# Mutating a nanobody against a Porphyromonas transcriptional regulator

The nanobody covered a mixed surface of helices, strands and loops on its target, a Porphyromonas transcriptional regulator predicted to belong to a viral defense system. Positively charged side chains lay there alongside nonpolar patches.

Target sequence, possibly a single domain: MVYGTFIESVLAEGRLTFSREELISRGVSPELVKRTISRYTQLGKLYSIRQGFYAIVTPEFSTQNRVPEVLFIDDLMKYLHTPYYVSLLSAAALHGAGHQQPMSFFVTQSGTKIRNIETGKHLIDFTLSQHWESESVMTLKTRTGYIQVSTPEATIFDLVISQKKIGLGRSIEVIQELTDIIQKSKMRSLVRFYPVAIRQRVGYILDFIGVDSTIIESSLKSEILHKVPFSLSKPRVGTADEKWKVIMNETITTDIL

Starting nanobody: QVQLVESGGGLVQAGGSLRLSCTASGRTSGIEQMAWFRQAPGKEREFLATVFWDDGDTYYMDSVKGRFTISRDKGKNTVYLQMDSLKPEDTAVYYCTAGVWDTGFERYWGQGTQVTVSS

The two are predicted to dock like this:
């Protein structure tokens, strides 16, 4: 199979990426594959996302010479044999929340930790999670197929868990926008799968932004609450909130609203 | 193809230490990372730690951080897991795994080694 016919077949499947193995499996010799990839990379018609995995630069992407991550993340994670979901600020953006496009594309993965992808064209940040509930993930349709994405409800919890990576202030801003689209029934089914400390912090945030925290509060009625810091980036000092037992060790910037 | 063989498991009293080893053989030139998992009876397999082969950078789960240390010897194609301050909860079969680039990216697993921590 000649390279042009192979690329046409990939595009006909609605995909913008391929692996070296796919090209070899379609009858192109390993030696020819190496030279062909090198040639078309020099022509700007493809580029490497990571070892053995390439993006096809179609005319619509030729000005930026870059394919958006949402159009290949499912293909990439299949190549890496790793369950995933788009998470954090990237999931929030897909749900219509957030003020700015995130600089990194955030992915939560299972299995073994994958090294972040940091190239001139892509910043893909991987967070390892041992387990997540099927209810915390939903499927979204894209031009190239389907991707896995955290639900708005799960994204709220994930933003609090990953506050050191995201920034506590930015997490709270995005959470406020996400609360406009959460469903109470989904929140109710999901909340008990998160650690008590995370529920304490989320409950505190919801009260601070003036959103009903009853579902979180009810999930904690059978729990013994210990004092936990609000910010994971600051020393564990300060007055604890009486209701949630959250130590206010970082001042929230109030311009969120 | 890559084969992984674990060793160093056994019986140890709580508070003790063990060092696990896992040696890769076969087509090993493309190892990107090696990692340790464990599985206790009746529980799901649990990721513990990864070492990245090129620079030795590491990643640990919080449950073992500070007690377990992953390391590698590139010359011997061997990954180690030093386990200190062992608890009965650490009783499990420990599995080595390797992510290897060859013609594609493939993941290989060892057969596992039993670690039993008595109280």
């Amino acid at each position: 199979m000649v390279y042009g016919t192979f690329i046409e077949s990939v595009l006909a499947e609605g995909r913008l990426t391929f692996s070296r193995e796919e090209l070899i499996s379609r009858g192109v010799s390993p030696e020819l594959v190496k030279r062909t990839i090198s040639r078309y990379t020099q022509l700007g018609k493809l580029y490497s996302i990571r070892q053995g995995f390439y993006a096809i630069v179609t005319p619509e992407f030729s000005t930026q010479n870059r394919v958006p991550e949402v159009l290949f993340i499912d293909d990439l994670m299949k190549y890496l044999h790793t369950p995933y979901y788009v998470s954090l600020l990237s999931a929030a953006a897909l749900h219509g929340a957030g003020h700015q496009q995130p600089m990194s594309f955030f992915v939560t993965q299972s299995g073994t930790k994958i090294r972040n992808i940091e190239t001139g064209k892509h910043l893909i940040d991987f967070t390892l999670s041992q387990h997540w509930e099927s209810e915390s993930v939903m499927t979204l349709k894209t031009r190239t197929g389907y991707i896995q994405v955290s639900t708005p409800e799960a994204t709220i919890f994930d933003l609090v868990i990953s506050q050191k990576k995201i920034g506590l202030g930015r997490s709270i801003e995005v959470i406020q926008e996400l609360t406009d689209i959460i469903q109470k029934s989904k929140m109710r089914s999901l909340v008990r799968f998160y650690p008590v400390a995370i529920r304490q912090r989320v409950g505190y945030i919801l009260d601070f932004i003036g959103v009903d925290s009853t579902i979180i509060e009810s999930s904690l009625k059978s729990e013994i609450l210990h004092k936990v810091p609000f910010s994971l980036s600051k020393p564990r000092v300060g007055t604890a909130d009486e209701k949630w037992k959250v130590i206010m060790n970082e001042t929230i910037t109030t311009d969120i609203l | 193809q890559v084969q992984l063989v674990e060793s160093g498991g056994g019986l140890v009293q709580a508070g003790g230490s063990l060092r696990l080893s896992c040696t890769a053989s076969g087509r090993t030139s493309g190892i990107e990372q090696m990692a340790w998992f464990r599985q206790a009876p009746g529980k799901e397999r649990e990721f513990l730690a990864t070492v990245f082969w090129d620079d030795g950078d590491t990643y640990y789960m919080d449950s073992v951080k500070g007690r377990f240390t992953i390391s590698r010897d590139k010359g011997k194609n061997t990954v180690y897991l030093q386990m200190d301050s062992l608890k009965p909860e650490d009783t499990a079969v420990y599995y080595c795994t390797a992510g290897v680039w060859d013609t594609g990216f493939e993941r290989y697993w060892g057969q596992g080694t039993q670690v039993t921590v008595s109280s």

Residues are numbered sequentially along each chain, not by an antibody scheme. All structures and effects on binding were computed, and none was measured.

At the start, the binder's Glu32 in CDR1 formed a salt bridge with target Arg50, while Asp54 and Asp55 in CDR2 paired with target Arg115. Framework residues Phe37, Phe47 and Met61 together covered target Gly111, Thr112, Leu128 and Gln130. In CDR3, Trp101 lay against target Arg20, Gln51 and Gly52, and Phe105 against Tyr79 and Leu80. Each step mutated the best design so far, the incumbent, and was compared with it.

## Step 1: E106D

E106D improved predicted binding. In CDR3, Glu106 had held its negative charge close to target Glu21. The shorter Asp106 no longer did so and only grazed target His81. Relief of repulsion probably explained the gain, and this variant became the incumbent.

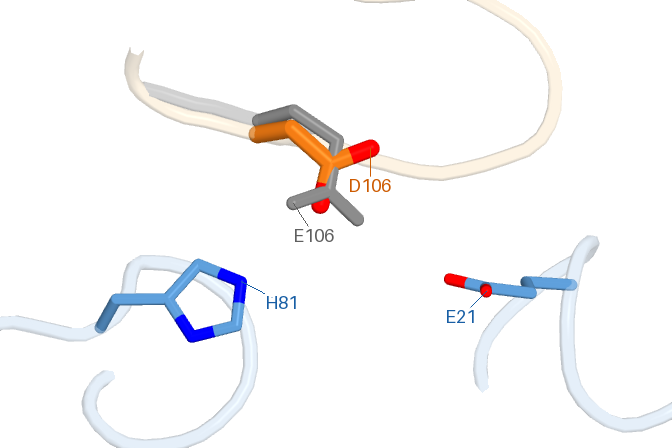
E106D beside target Glu21 and His81, with the old side chain gray, the new one orange and target residues blue. In every panel, a dashed line is a polar contact in that particular model; some don't hold up in repeat predictions, and the text doesn't count them.

## Step 2: Y59E

With Y59E, the nanobody was expected to be a much weaker binder. Tyr59 in CDR2 had rested against target Lys113 and Leu128, whereas the variant could not be placed reliably. Glutamate might seem a natural partner for lysine, but the ring's nonpolar surface apparently mattered more. Tyr59 stayed.

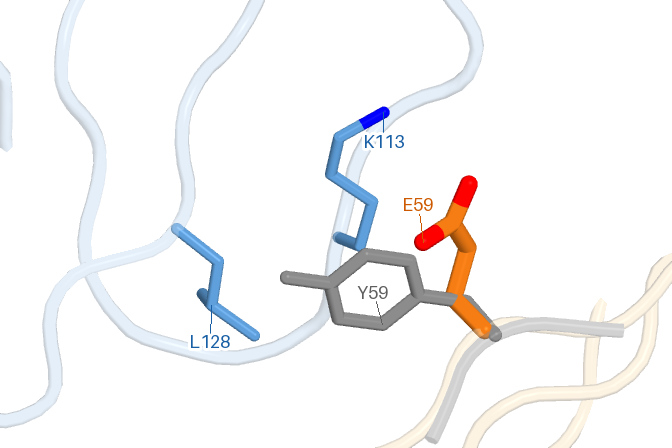
Y59E with target Lys113 and Leu128.

## Step 3: G104P

G104P was computed to be unfavorable. Gly104 in CDR3 had only brushed target Glu21. Proline pressed against that residue, but binder Ala35 lost contact with target Thr112. Proline restricts the backbone and may have shifted the fit of the loop. The mutation was dropped.

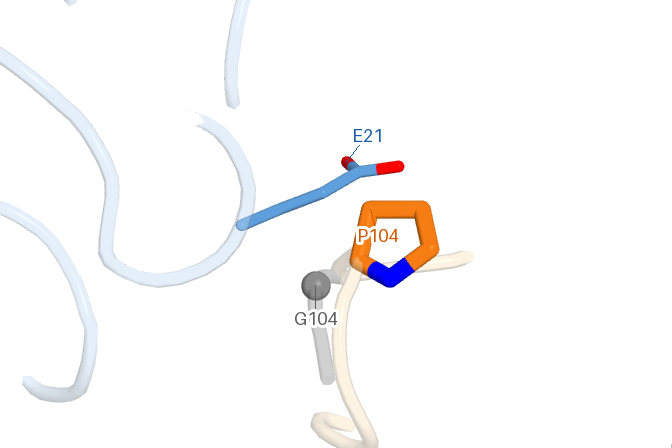
G104P next to target Glu21.

## Step 4: F105Y

Predicted binding improved with F105Y. Like phenylalanine, Tyr105 lay against target Tyr79 and Leu80 and kept a backbone hydrogen bond to His81. The unchanged contacts did not reveal what the added hydroxyl contributed. The incumbent now carried F105Y+E106D.

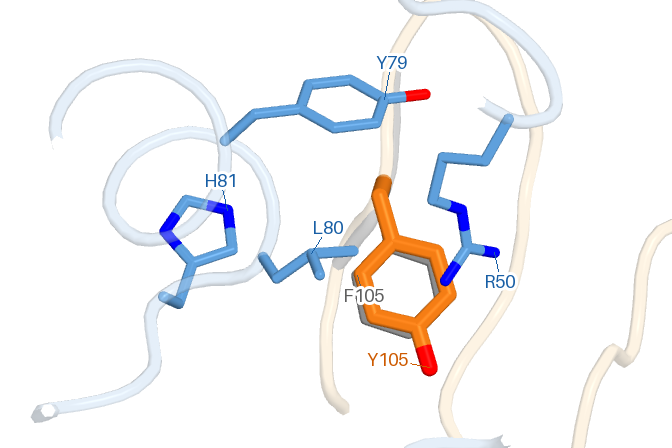
F105Y among target Arg50, Tyr79, Leu80 and His81.

## Step 5: Y59K+T103S

Y59K+T103S sharply reduced predicted binding. Tyr59 had covered target Lys113 and Leu128, while Thr103 in CDR3 had touched target Ile24 and shared a backbone-to-backbone hydrogen bond with Glu21. The variant had no dependable pose. Lys59 may have repelled Lys113, and serine lacked a methyl group to offer Ile24, but the effects could not be separated. Neither mutation was kept.

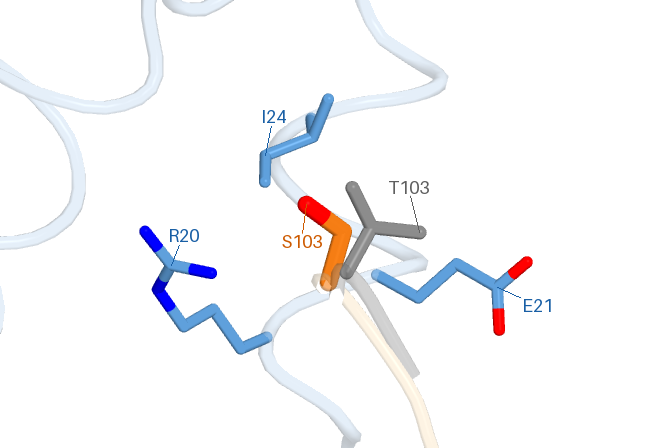
T103S near target Arg20, Glu21 and Ile24, with the variant superimposed on the earlier design's pose.

## Step 6: D54P+Y59F

The D54P+Y59F variant was expected to be a weaker binder. Phe59 preserved the contacts with target Lys113 and Leu128, but Pro54 gave up the salt bridge to Arg115 and found no lasting partner. Binder Asp57 picked up a bridge to Arg115, while Ala35 lost target Thr112. Proline was the likelier cause, although the missing tyrosine hydroxyl could also have mattered. The incumbent stood.

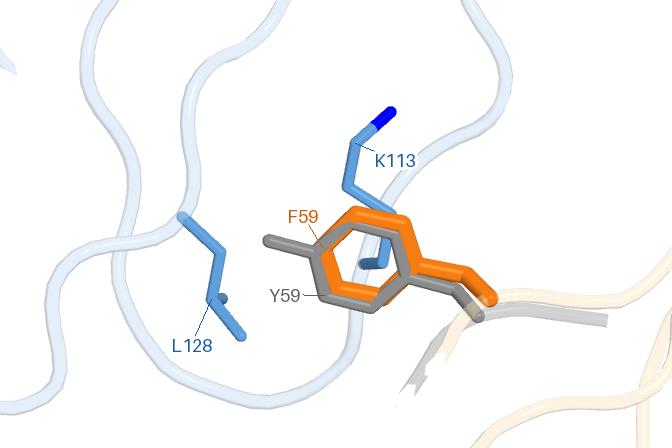
Y59F against target Lys113 and Leu128.

## Step 7: Y59R+Y105D

Y59R+Y105D was computed to be strongly unfavorable. It removed the ring beside target Lys113 and Leu128 as well as the ring beside Tyr79 and Leu80, and no trustworthy complex emerged. Charged side chains probably suited these partly nonpolar patches poorly, though either mutation might have been responsible. Both were discarded.

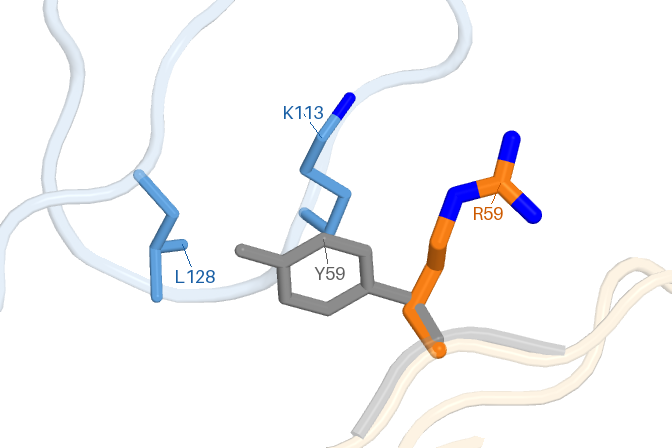
Y59R near target Lys113 and Leu128, with the variant overlaid on the earlier design's pose.

## Step 8: F52W+R107L

F52W+R107L was computed to be favorable. In CDR2, Phe52 had contacted target Lys113, Ile114 and Arg115, and Trp52 kept Lys113 and Arg115. Its broader ring may have better covered these long, positively charged side chains. In CDR3, Arg107 had touched and hydrogen-bonded to target Thr112, whereas Leu107 settled against His81.

Elsewhere, binder Phe47 gained contact with target Lys113, Gln33 lost its hydrogen bond to Thr112, Ala35 left Thr112, and Tyr59 left Leu128. This step could not apportion the credit, and both mutations joined the incumbent.

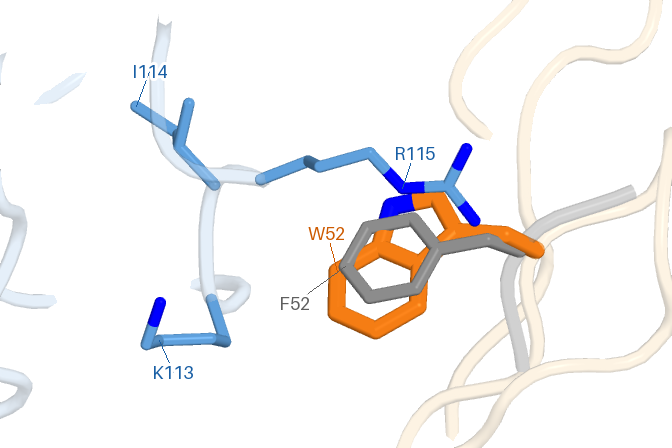
F52W alongside target Lys113, Ile114 and Arg115.

## Step 9: W52S+Y105F

Predicted binding fell steeply with W52S+Y105F. Trp52 had covered target Lys113 and Arg115, and Tyr105 had covered Tyr79 and Leu80, but the variant's placement was uncertain. Since earlier designs had accommodated Phe105, suspicion fell mainly on trading the large ring at 52 for a small serine. The pair was not carried forward.

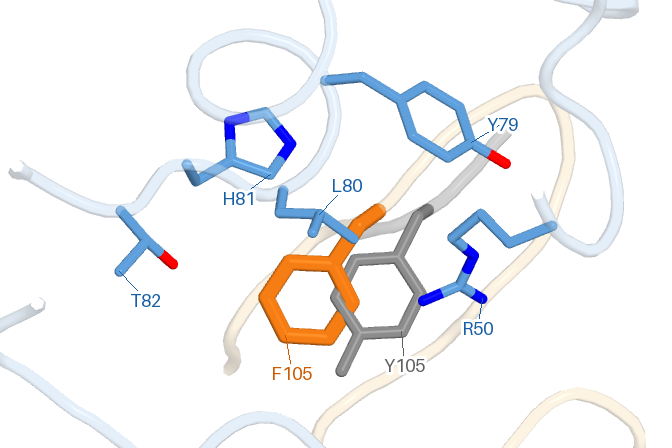
Y105F near target Arg50, Tyr79, Leu80, His81 and Thr82, with the variant placed on the earlier design's pose.

## Step 10: W52F+W101Y

W52F+W101Y left predicted binding about the same. Phe52 kept target Arg115 but lost Lys113. Trp101 had lain against target Arg20 and Gln51 and hydrogen-bonded to Tyr79, whereas Tyr101 retained only Gln51. The contacts did not explain why these losses cost so little. The incumbent kept both tryptophans.

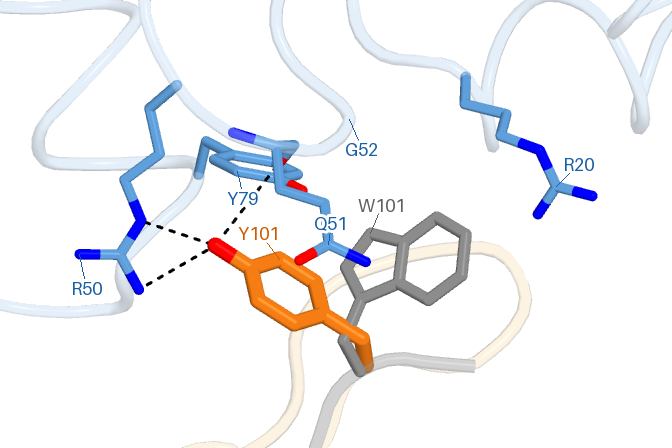
W101Y among target Arg20, Arg50, Gln51, Gly52 and Tyr79.

## Step 11: E32D

Predicted binding was essentially unchanged by E32D. The shorter Asp32 still formed the CDR1 salt bridge with target Arg50, suggesting that an acid of either length could reach it. Glu32 remained.

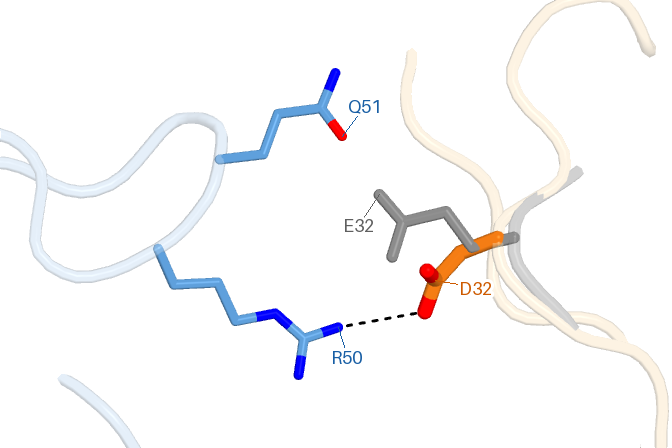
E32D facing target Arg50 and Gln51.

## Step 12: T50K

The T50K nanobody was expected to be a far weaker binder. Thr50 in CDR2 had made only glancing contact with target Thr112 and Lys113. Lys50 leaned on Thr112 and hydrogen-bonded both to it and to the Lys113 backbone, and binder Tyr59 regained target Leu128.

However, binder Gln33 lost its own hydrogen bond to the Lys113 backbone, and Phe47 lost contact with Lys113. The long, charged lysine may have crowded out better interactions, so its new bonds brought no net benefit. Thr50 was retained.

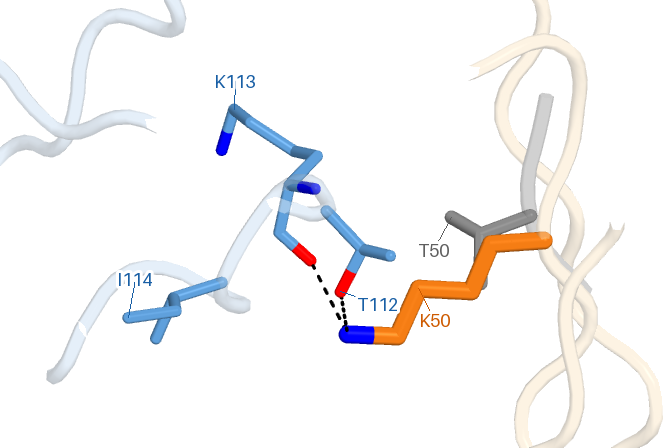
T50K beside target Thr112, Lys113 and Ile114.

## Step 13: D55Y+Y105Q

D55Y+Y105Q greatly reduced predicted binding. Asp55 had formed a salt bridge with target Arg115, and Tyr105 had rested on Tyr79 and Leu80. No reliable pose was found for the variant. Losing the charge, the ring or both could have accounted for this, and the incumbent was unchanged.

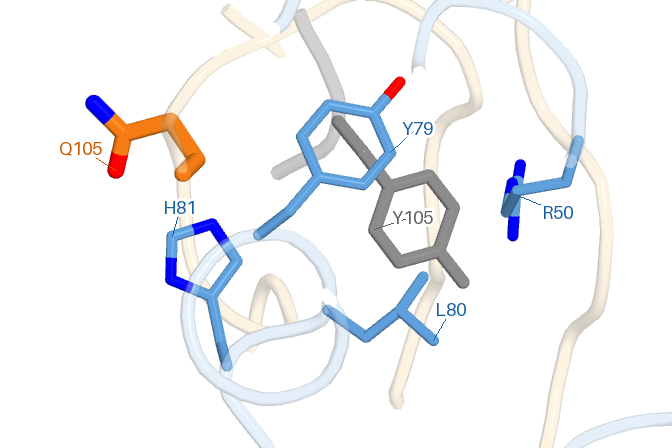
Y105Q near target Arg50, Tyr79, Leu80 and His81, with the variant superimposed on the earlier design's pose.

## Step 14: Y105H

Y105H was computed to be highly unfavorable. Histidine kept target Leu80 but lost Tyr79 and the backbone hydrogen bond to His81. Binder Thr103 also left target Ile24, and Leu107 left His81. The smaller, more polar ring apparently could not anchor CDR3 as tyrosine or phenylalanine had. Tyr105 stayed.

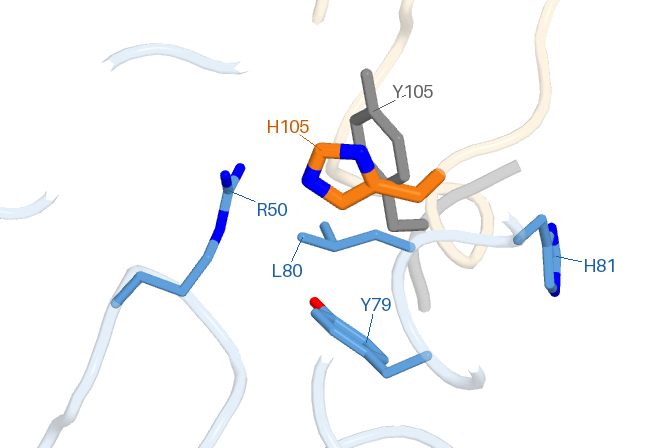
Y105H among target Arg50, Tyr79, Leu80 and His81.

## Step 15: W52F

W52F reduced predicted binding. Phe52 held target Arg115 but lost Lys113, which binder Phe47 also stopped touching, while Trp101 gained a hydrogen bond to target Gln51. This isolated a benefit of Trp52 in the incumbent, perhaps from its wider reach. It also suggested that W101Y had offset the cost in step 10. Trp52 was kept.

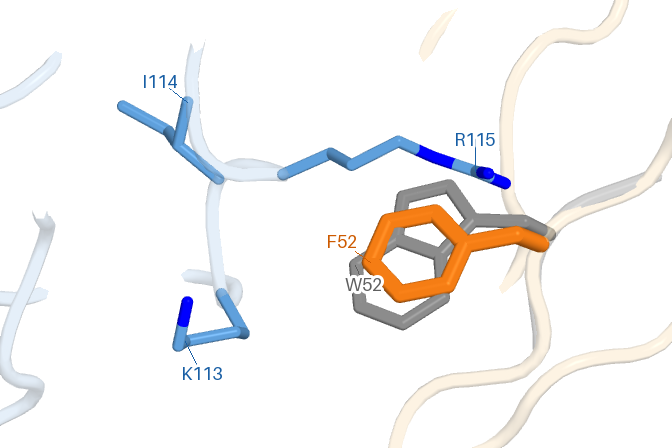
W52F alongside target Lys113, Ile114 and Arg115.

## The resulting design

The best design carried F52W+F105Y+E106D+R107L. It was expected to be a much stronger binder than the starting nanobody, and its interface was modelled with confidence.

Final sequence: QVQLVESGGGLVQAGGSLRLSCTASGRTSGIEQMAWFRQAPGKEREFLATVWWDDGDTYYMDSVKGRFTISRDKGKNTVYLQMDSLKPEDTAVYYCTAGVWDTGYDLYWGQGTQVTVSS

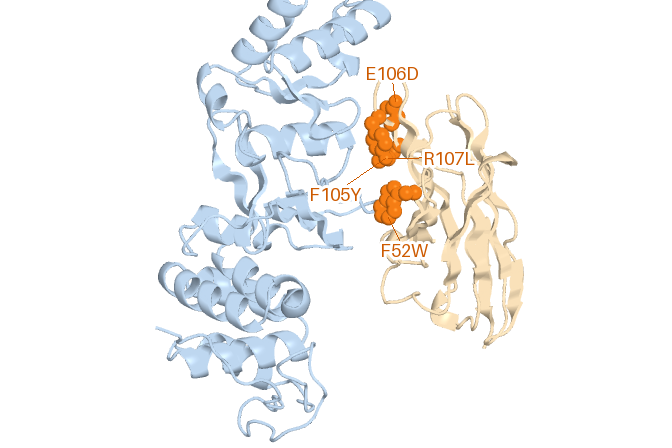
The final complex, with the target pale blue, the binder pale orange and side chains that differ from the start as orange spheres.

## What the predictions favored

The predictions favored large rings at the main contact sites: tryptophan at binder position 52 against target Lys113 and Arg115, tyrosine at 59 beside Lys113, and tyrosine ahead of phenylalanine at 105 against Tyr79 and Leu80. Position 101, by target Gln51, accepted tryptophan or, alongside Phe52, tyrosine. Framework Phe37, Phe47 and Met61 supplied further packing but were never varied.

Acids faced the target's arginines, with glutamate or aspartate at 32 for Arg50 and aspartates at 54 and 55 for Arg115, although those two were changed only in pairs with other positions. Near target Glu21, the shorter aspartate was preferred at 106. Leu107 fitted against target His81, but its own contribution was never isolated.

The predictions argued against glutamate at 59, lysine at 50, proline at 104 and histidine at 105. With less certainty, because they came in pairs, they also disfavored positive charge at 59, serine at 52, proline at 54, and aspartate or glutamine at 105.